Q: The target is an ArsR family transcriptional regulator from Alphaproteobacteria, possibly just one domain: METKDAADMLAALSYEARLMIFRYLVRMGPEGACAGDIAKDCEITASTLSHHLNQMRNAGLIERTRQSRSLIYVANFNSMNALIDFLSDECCNGQPELCR

The starting binder is a nanobody: ELQLVESGGGLVQAGGSLTVSCAASGRFFSVYDLGWSRQAPGKERELVAGISYRGRTAYADSVKGRFTISRDNAKNTLYLQMNSLKPEDTAMYYCAALSGFLTYETFLGYVQYWGQGTQVTVSG

Here is the predicted structure of the unmutated complex.
Amino acid sequence: METKDAADMLAALSYEARLMIFRYLVRMGPEGACAGDIAKDCEITASTLSHHLNQMRNAGLIERTRQSRSLIYVANFNSMNALIDFLSDECCNGQPELCR
Amino acid sequence: ELQLVESGGGLVQAGGSLTVSCAASGRFFSVYDLGWSRQAPGKERELVAGISYRGRTAYADSVKGRFTISRDNAKNTLYLQMNSLKPEDTAMYYCAALSGFLTYETFLGYVQYWGQGTQVTVSG
Repeated sequence: METKDAADMLAALSYEARLMIFRYLVRMGPEGACAGDIAKDCEITASTLSHHLNQMRNAGLIERTRQSRSLIYVANFNSMNALIDFLSDECCNGQPELCR
Repeated sequence: ELQLVESGGGLVQAGGSLTVSCAASGRFFSVYDLGWSRQAPGKERELVAGISYRGRTAYADSVKGRFTISRDNAKNTLYLQMNSLKPEDTAMYYCAALSGFLTYETFLGYVQYWGQGTQVTVSG
């Protein structure tokens, strides 16, 4: 993972609503959720949600897929793990037990 | 998002070798799990080989020991080296990218991006 990409992902997550949306989609797993369910369960207006979803997609945090006639949003689980790996790489000068 | 374009397919004699490539355009290539699938005429698409974003590989039993999947994150390219080719390997070969959940059982259900395919034909 490049530092620029990690920075962009962190910037996208540094807003409370987007962090809530991301954690919600992580809980939904590979099945994801449609925008209507995200809006309802995260208590975000449809117009505000659309803006957040675009920012999160552009940062590589979520994907959008078509399932039947619906657009489904899925967390990019690999992006989450790669970001965690990036932040913890070479943790404590190669002593990972100190960073648990 | 990614766009995936396969190349390197062609006609090869049985026992021969061939490398197919998949060039990706777009951002975040290094965080996708990648794979090769194939579809022969009249058959269902099947997983051939996968490589996780961490570099972990898996192969279909029918190609183990003959095929090698690899990725070059600096060049945004996925490779499949195919050795000891058999007529049964004849198929359209597709590049695939996933945002997670790469297992042999879940691969085809969770592909986010597909390439257009490259034809591999093994004669003899």

Where does it sit?

A: Against the target's helical residues Asp5 to Met9, the loop around Pro30, and the stretches Asn58 to Thr65 and Val74 to Asp85. All structures and outcomes here are a prediction model's judgments, not measurements. Numbering is sequential along each chain, not an antibody scheme.

Q: What do p.Val31Leu and p.Phe101Trp do in the binder?

A: Val31 touches target Ser79 and Ala82, its backbone hydrogen-bonding to Asn78; Phe101 rests on target Pro30 and Phe77. The mutant scores above the start and becomes the incumbent, the design that further changes build on. Leu31 trades Ala82 for target Met1, while Trp101 adds target Val26, Gly29 and a hydrogen bond to Ala75's backbone. The larger ring and its NH plausibly help, though either change could be responsible.

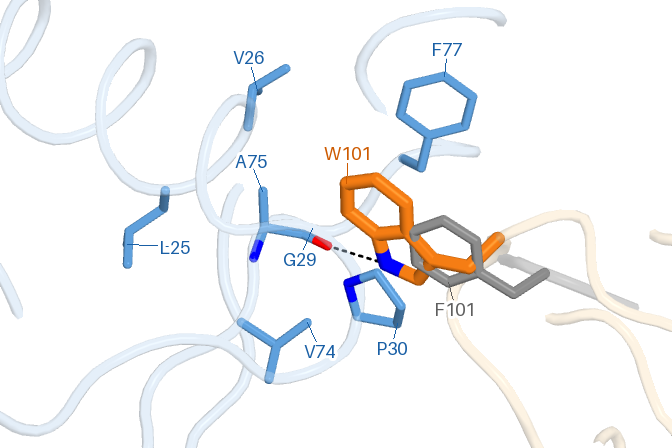
The p.Phe101Trp change near target Pro30, Ala75 and Phe77, with the old side chain gray, the new orange and target residues blue. Only one of the repeated predictions is pictured each time, with dashes for its possible hydrogen bonds; the discussion ignores those that don't recur across predictions.

Q: And p.Tyr32Asn with p.Gly100Arg?

A: Tyr32 hydrogen-bonds to target Glu63; Gly100 grazes target Phe77 and Asn78. This pair scores far below the incumbent. Arg100 meets Phe77, but Asn32 seems too short to hold Glu63, and binder Trp101 loses target Gly29 and Pro30.

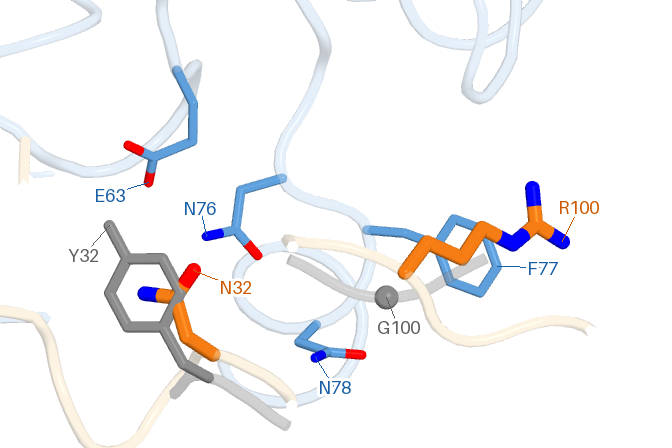
Changes p.Tyr32Asn and p.Gly100Arg, with target Glu63 and Phe77.

Q: What about p.Arg54Lys and p.Leu102Tyr?

A: Arg54 forms a salt bridge with target Asp85; Leu102 has no steady partner. The mutant scores about level, so the incumbent stays. Lys54 keeps the bridge and Tyr102 stays unengaged, suggesting that either positive side chain serves.

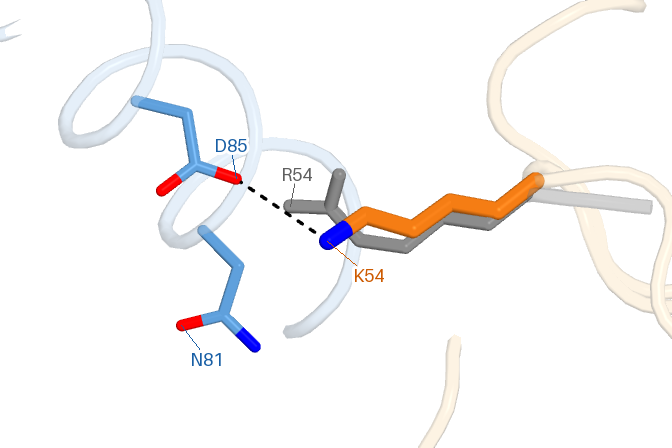
Change p.Arg54Lys beside target Asn81 and Asp85.

Q: How about p.Tyr32Phe, p.Ser99Arg and p.Tyr110Arg?

A: Tyr32 bonds to target Glu63, and Tyr110 lies against target Pro30. Ser99 touches target Asn76 and pairs backbones with Phe77 and Asn78. The trio comes out far behind in the prediction, with no reliable placement. Losing a hydroxyl or crowding position 99 might contribute, but there are no contacts to check.

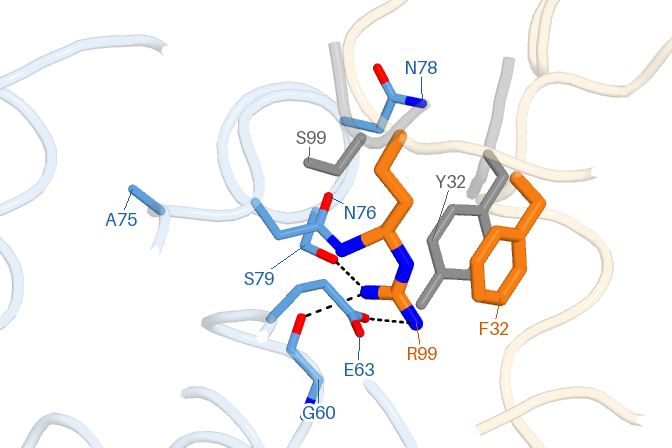
Changes p.Ser99Arg and p.Tyr32Phe, with target Glu63 and Asn76.

Q: And p.Ser52Thr, p.Arg54Lys and p.Gly109Asp?

A: Only Arg54 has a steady partner, target Asp85. This mutant scores above the incumbent and replaces it. Lys54 retains the bridge while Thr52 and Asp109 make no lasting contact, so the contacts leave the gain unexplained.

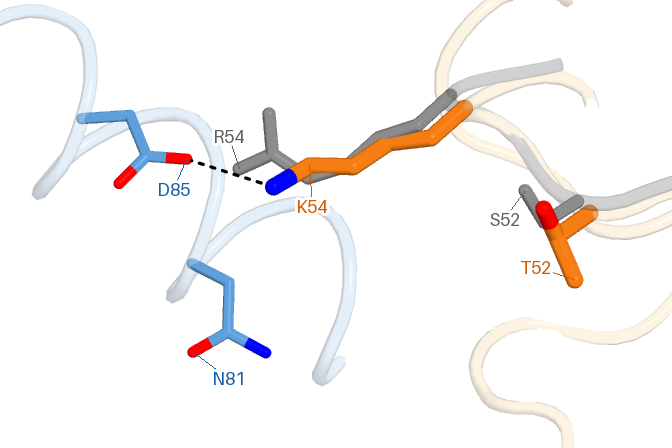
Changes p.Arg54Lys and p.Ser52Thr, with target Asn81 and Asp85.

Q: What happens with p.Phe28His and p.Tyr110Ser?

A: Phe28 nestles among target Asp5, Met9, Ala59 and Gly60; Tyr110 touches target Pro30 and now hydrogen-bonds to Glu31. The prediction puts this far behind. His28 keeps only Ala59 and Gly60, Ser110 disengages, and binder Arg27 exchanges its salt bridges to target Asp5 and Asp8 for a bond to Asn58's backbone. Smaller, more polar residues probably cover these patches poorly.

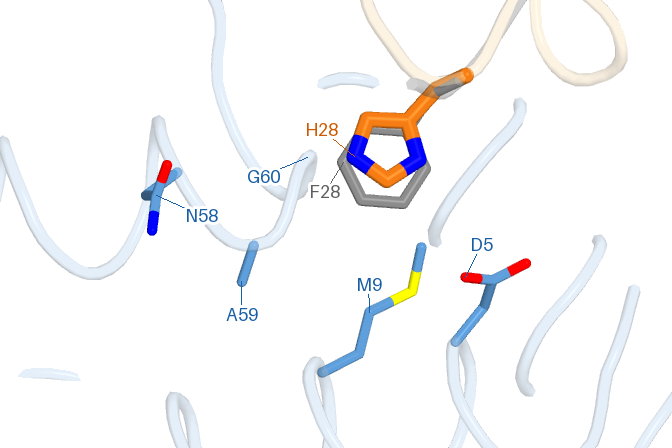
Change p.Phe28His among target Asp5, Met9 and Ala59.

Q: And p.Leu31Val with p.Val111Ala?

A: Leu31 touches target Ser79, its backbone bonding to Asn78; Val111 has no steady contact. The mutant scores below the incumbent. Val31 keeps both partners and Ala111 gains none, leaving no clear explanation.

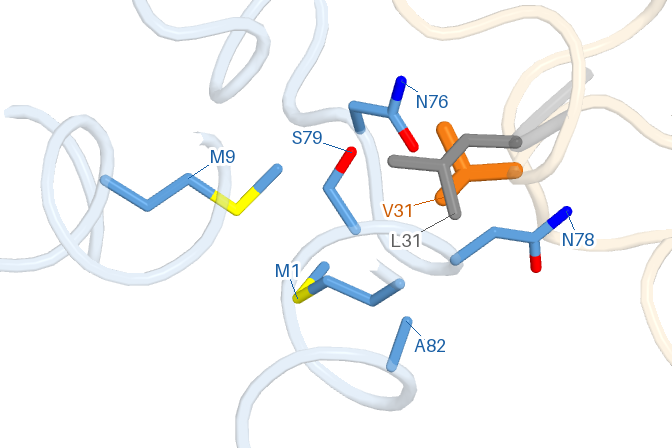
Change p.Leu31Val near target Asn78 and Ser79.

Q: What of p.Phe28Tyr, p.Leu31Gln and p.Leu98Asp?

A: Phe28 occupies the target's Met9 patch, Leu31 meets target Asn78 and Ser79, and Leu98 brushes Asn78. The mutant comes out behind, despite new hydrogen bonds from Tyr28 to target Ala59's backbone and from Gln31 to Ser79. Asp98 still only brushes Asn78. Stripping water from the added polar groups may cost more than the bonds repay.

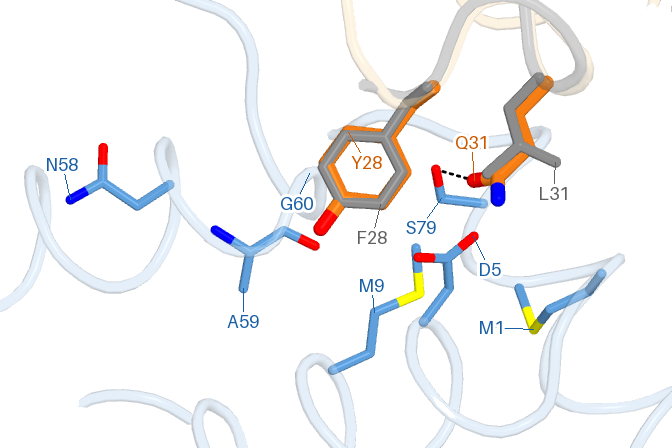
Changes p.Phe28Tyr and p.Leu31Gln, with target Ala59 and Ser79.

Q: And p.Asp33Tyr with p.Tyr53Thr?

A: Asp33 hydrogen-bonds to target Asn78, and Tyr53 leans on it. This scores far below the incumbent and yields no trustworthy pose. Disturbing both partners of Asn78 may remove an anchor.

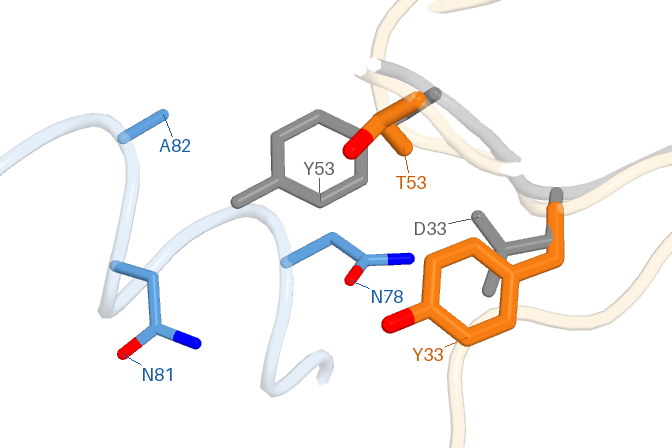
Changes p.Tyr53Thr and p.Asp33Tyr, with target Asn78 and Ala82.

Q: How do p.Leu31Val, p.Tyr104Phe and p.Gln112Asn fare?

A: Leu31 meets target Asn78 and Ser79, Tyr104 has no regular partner, and Gln112 rests on target Glu63 and Thr65. The mutant comes out behind. Val31 keeps its partners and Phe104 stays free, but Asn112 scarcely reaches the target, so shortening it may matter.

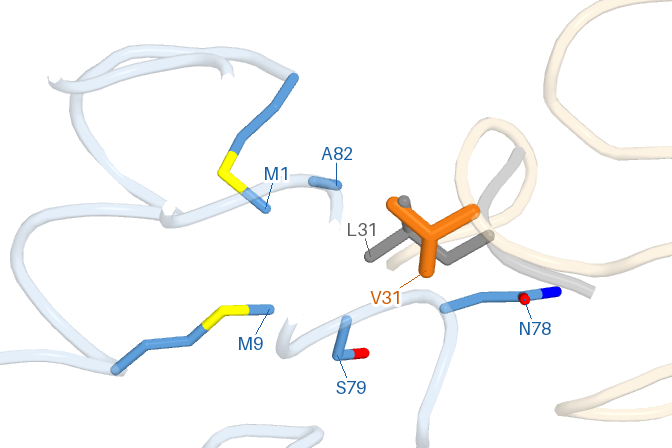
Change p.Leu31Val, with target Asn78, Ser79 and Ala82.

Q: And p.Leu31Ile with p.Tyr110Phe?

A: Leu31 contacts target Asn78 and Ser79; Tyr110 contacts target Pro30 and Glu31. The pair scores below the incumbent. Ile31 preserves its contacts, while Phe110 keeps Pro30 but lacks the hydroxyl that bonds to Glu31. That loss or isoleucine's different branching could be the cause.

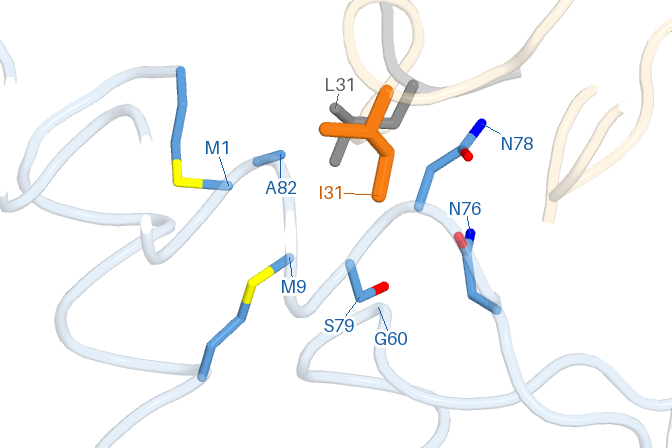
Change p.Leu31Ile near target Asn78 and Ser79.

Q: What about p.Arg27Lys and p.Asp33Glu?

A: Arg27 bridges target Asp5 and Asp8, near the similarly positive Lys4; Asp33 bonds to target Asn78. The mutant comes out far behind and cannot be placed confidently. Both charges are conserved, so reach and geometry probably matter at one or both positions.

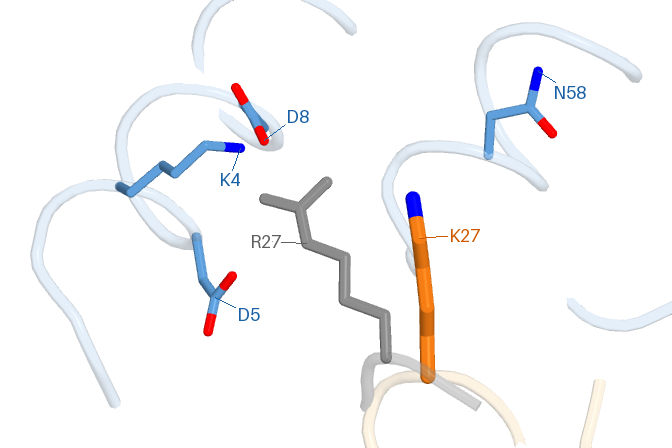
Change p.Arg27Lys beside target Lys4, Asp5 and Asp8.

Q: And p.Phe28His with p.Leu31Ile?

A: Phe28 covers target Asp5, Met9, Ala59 and Gly60; Leu31 meets target Asn78 and Ser79. This scores far below the incumbent. His28 bonds to target Asn58's backbone but leaves Asp5 and Met9, Ile31 loses Ser79, and binder Arg27 loses its Asp5 bridge. Histidine again appears to loosen this loop's hold on the helix.

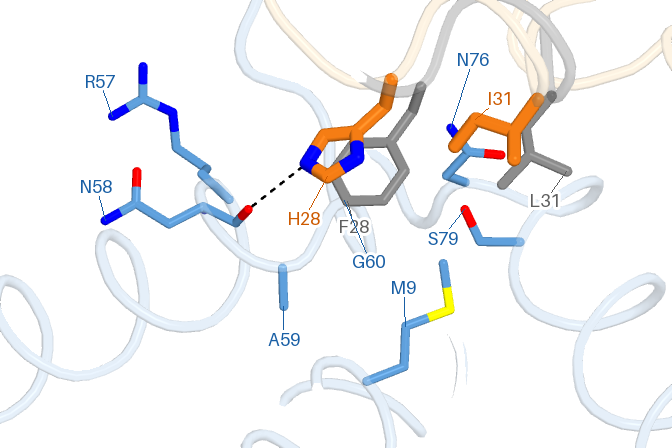
Changes p.Phe28His and p.Leu31Ile, with target Asn58 and Ser79.

Q: What do p.Ser99Asn and p.Val111Ala do?

A: Ser99 touches target Asn76 and pairs backbones with Phe77 and Asn78; Val111 lacks a steady partner. The mutant comes out ahead in the prediction and becomes the incumbent. Asn99 keeps Asn76 and Phe77, and hydrogen-bonds to the backbones of target Asn78 and Ser79 and to Ser79's side chain. Ala111 stays unengaged, so the amide's network is the likelier, though unproven, explanation.

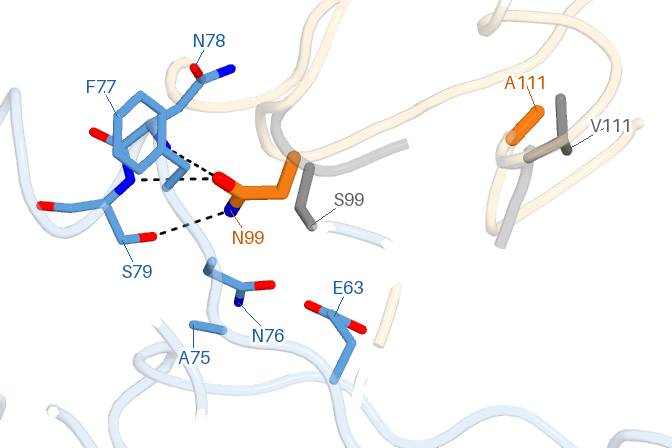
Changes p.Ser99Asn and p.Val111Ala, with target Asn76 through Ser79.

Q: And p.Phe28Ile with p.Trp101Val?

A: Phe28 fills the target's Met9 patch; Trp101 covers target Gly29, Pro30 and Phe77 and bonds to Ala75. The result scores far below the incumbent. Ile28 retains only target Asp5, Val101 just grazes Phe77, and binder Asn99 loses its backbone pairing with Phe77. Small branched side chains apparently cannot replace these broad rings.

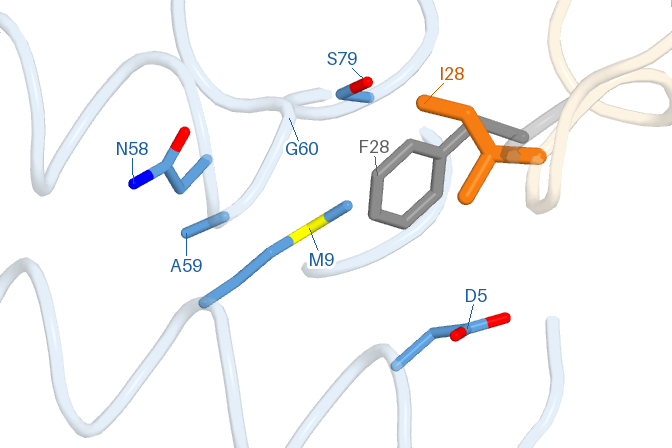
Change p.Phe28Ile among target Asp5, Met9 and Ala59.

Q: How about p.Tyr53His, p.Leu98Val and p.Asn99His?

A: Tyr53 leans on target Asn78, Leu98 brushes it, and Asn99 bonds along target Phe77 to Ser79. This mutant comes out far behind. His53 gains a bond to Asn78 and Val98 stays marginal, while His99 touches target Asn76 and bonds to Glu63. Losing Asn99's network probably outweighs the new bonds.

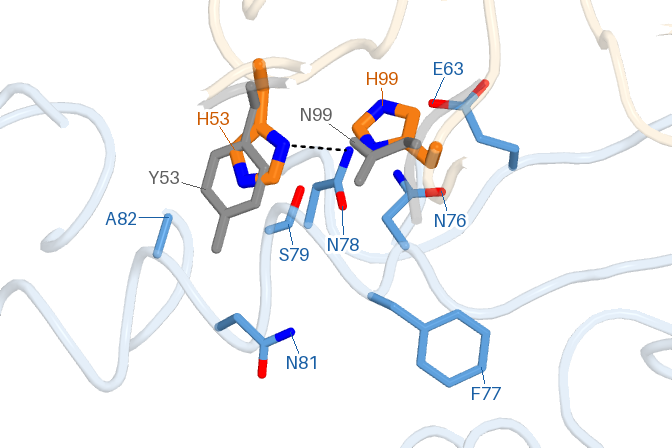
Changes p.Asn99His and p.Tyr53His, with target Glu63 and Asn78.

Q: Which design is best overall?

A: The incumbent carrying p.Val31Leu, p.Ser52Thr, p.Arg54Lys, p.Ser99Asn, p.Phe101Trp, p.Gly109Asp and p.Val111Ala: ELQLVESGGGLVQAGGSLTVSCAASGRFFSLYDLGWSRQAPGKERELVAGITYKGRTAYADSVKGRFTISRDNAKNTLYLQMNSLKPEDTAMYYCAALNGWLTYETFLDYAQYWGQGTQVTVSG

It scores far above the start, with moderate confidence in its predicted interface.

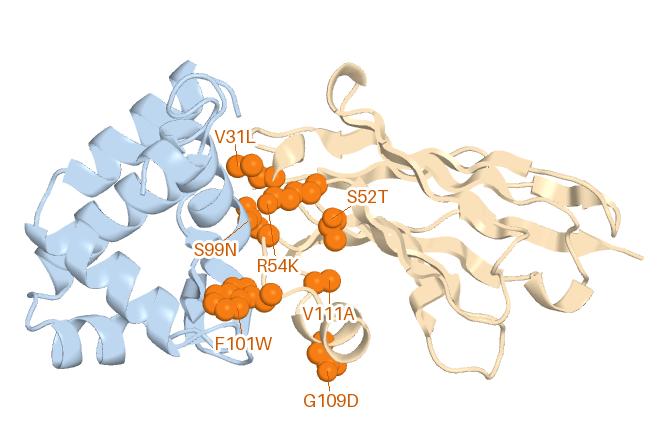
The final complex, with the target pale blue, the binder pale orange and side chains differing from the start as orange spheres.

Q: What does this target want from a binder?

A: Changes come in groups, so individual preferences are inferences. The predictions favor broad rings: binder Phe28 against target Met9 and Ala59, Trp101 against target Pro30 and Phe77, and Tyr110 offering its hydroxyl to target Glu31. Around target Asn78 and Ser79, they favor hydrogen bonds from binder Asp33 and Asn99, flanked by Leu31 and Tyr53. The target's acidic residues pair with positive or polar groups: Asp5 and Asp8 with binder Arg27, Asp85 with lysine or arginine at 54, and Glu63 with binder Tyr32, Gln112 and Tyr113.

The predictions disfavor shrinking those rings, replacing Phe28 or Leu31, and putting arginine or histidine at 99. Conserving charge or adding hydrogen bonds does not ensure better predicted binding.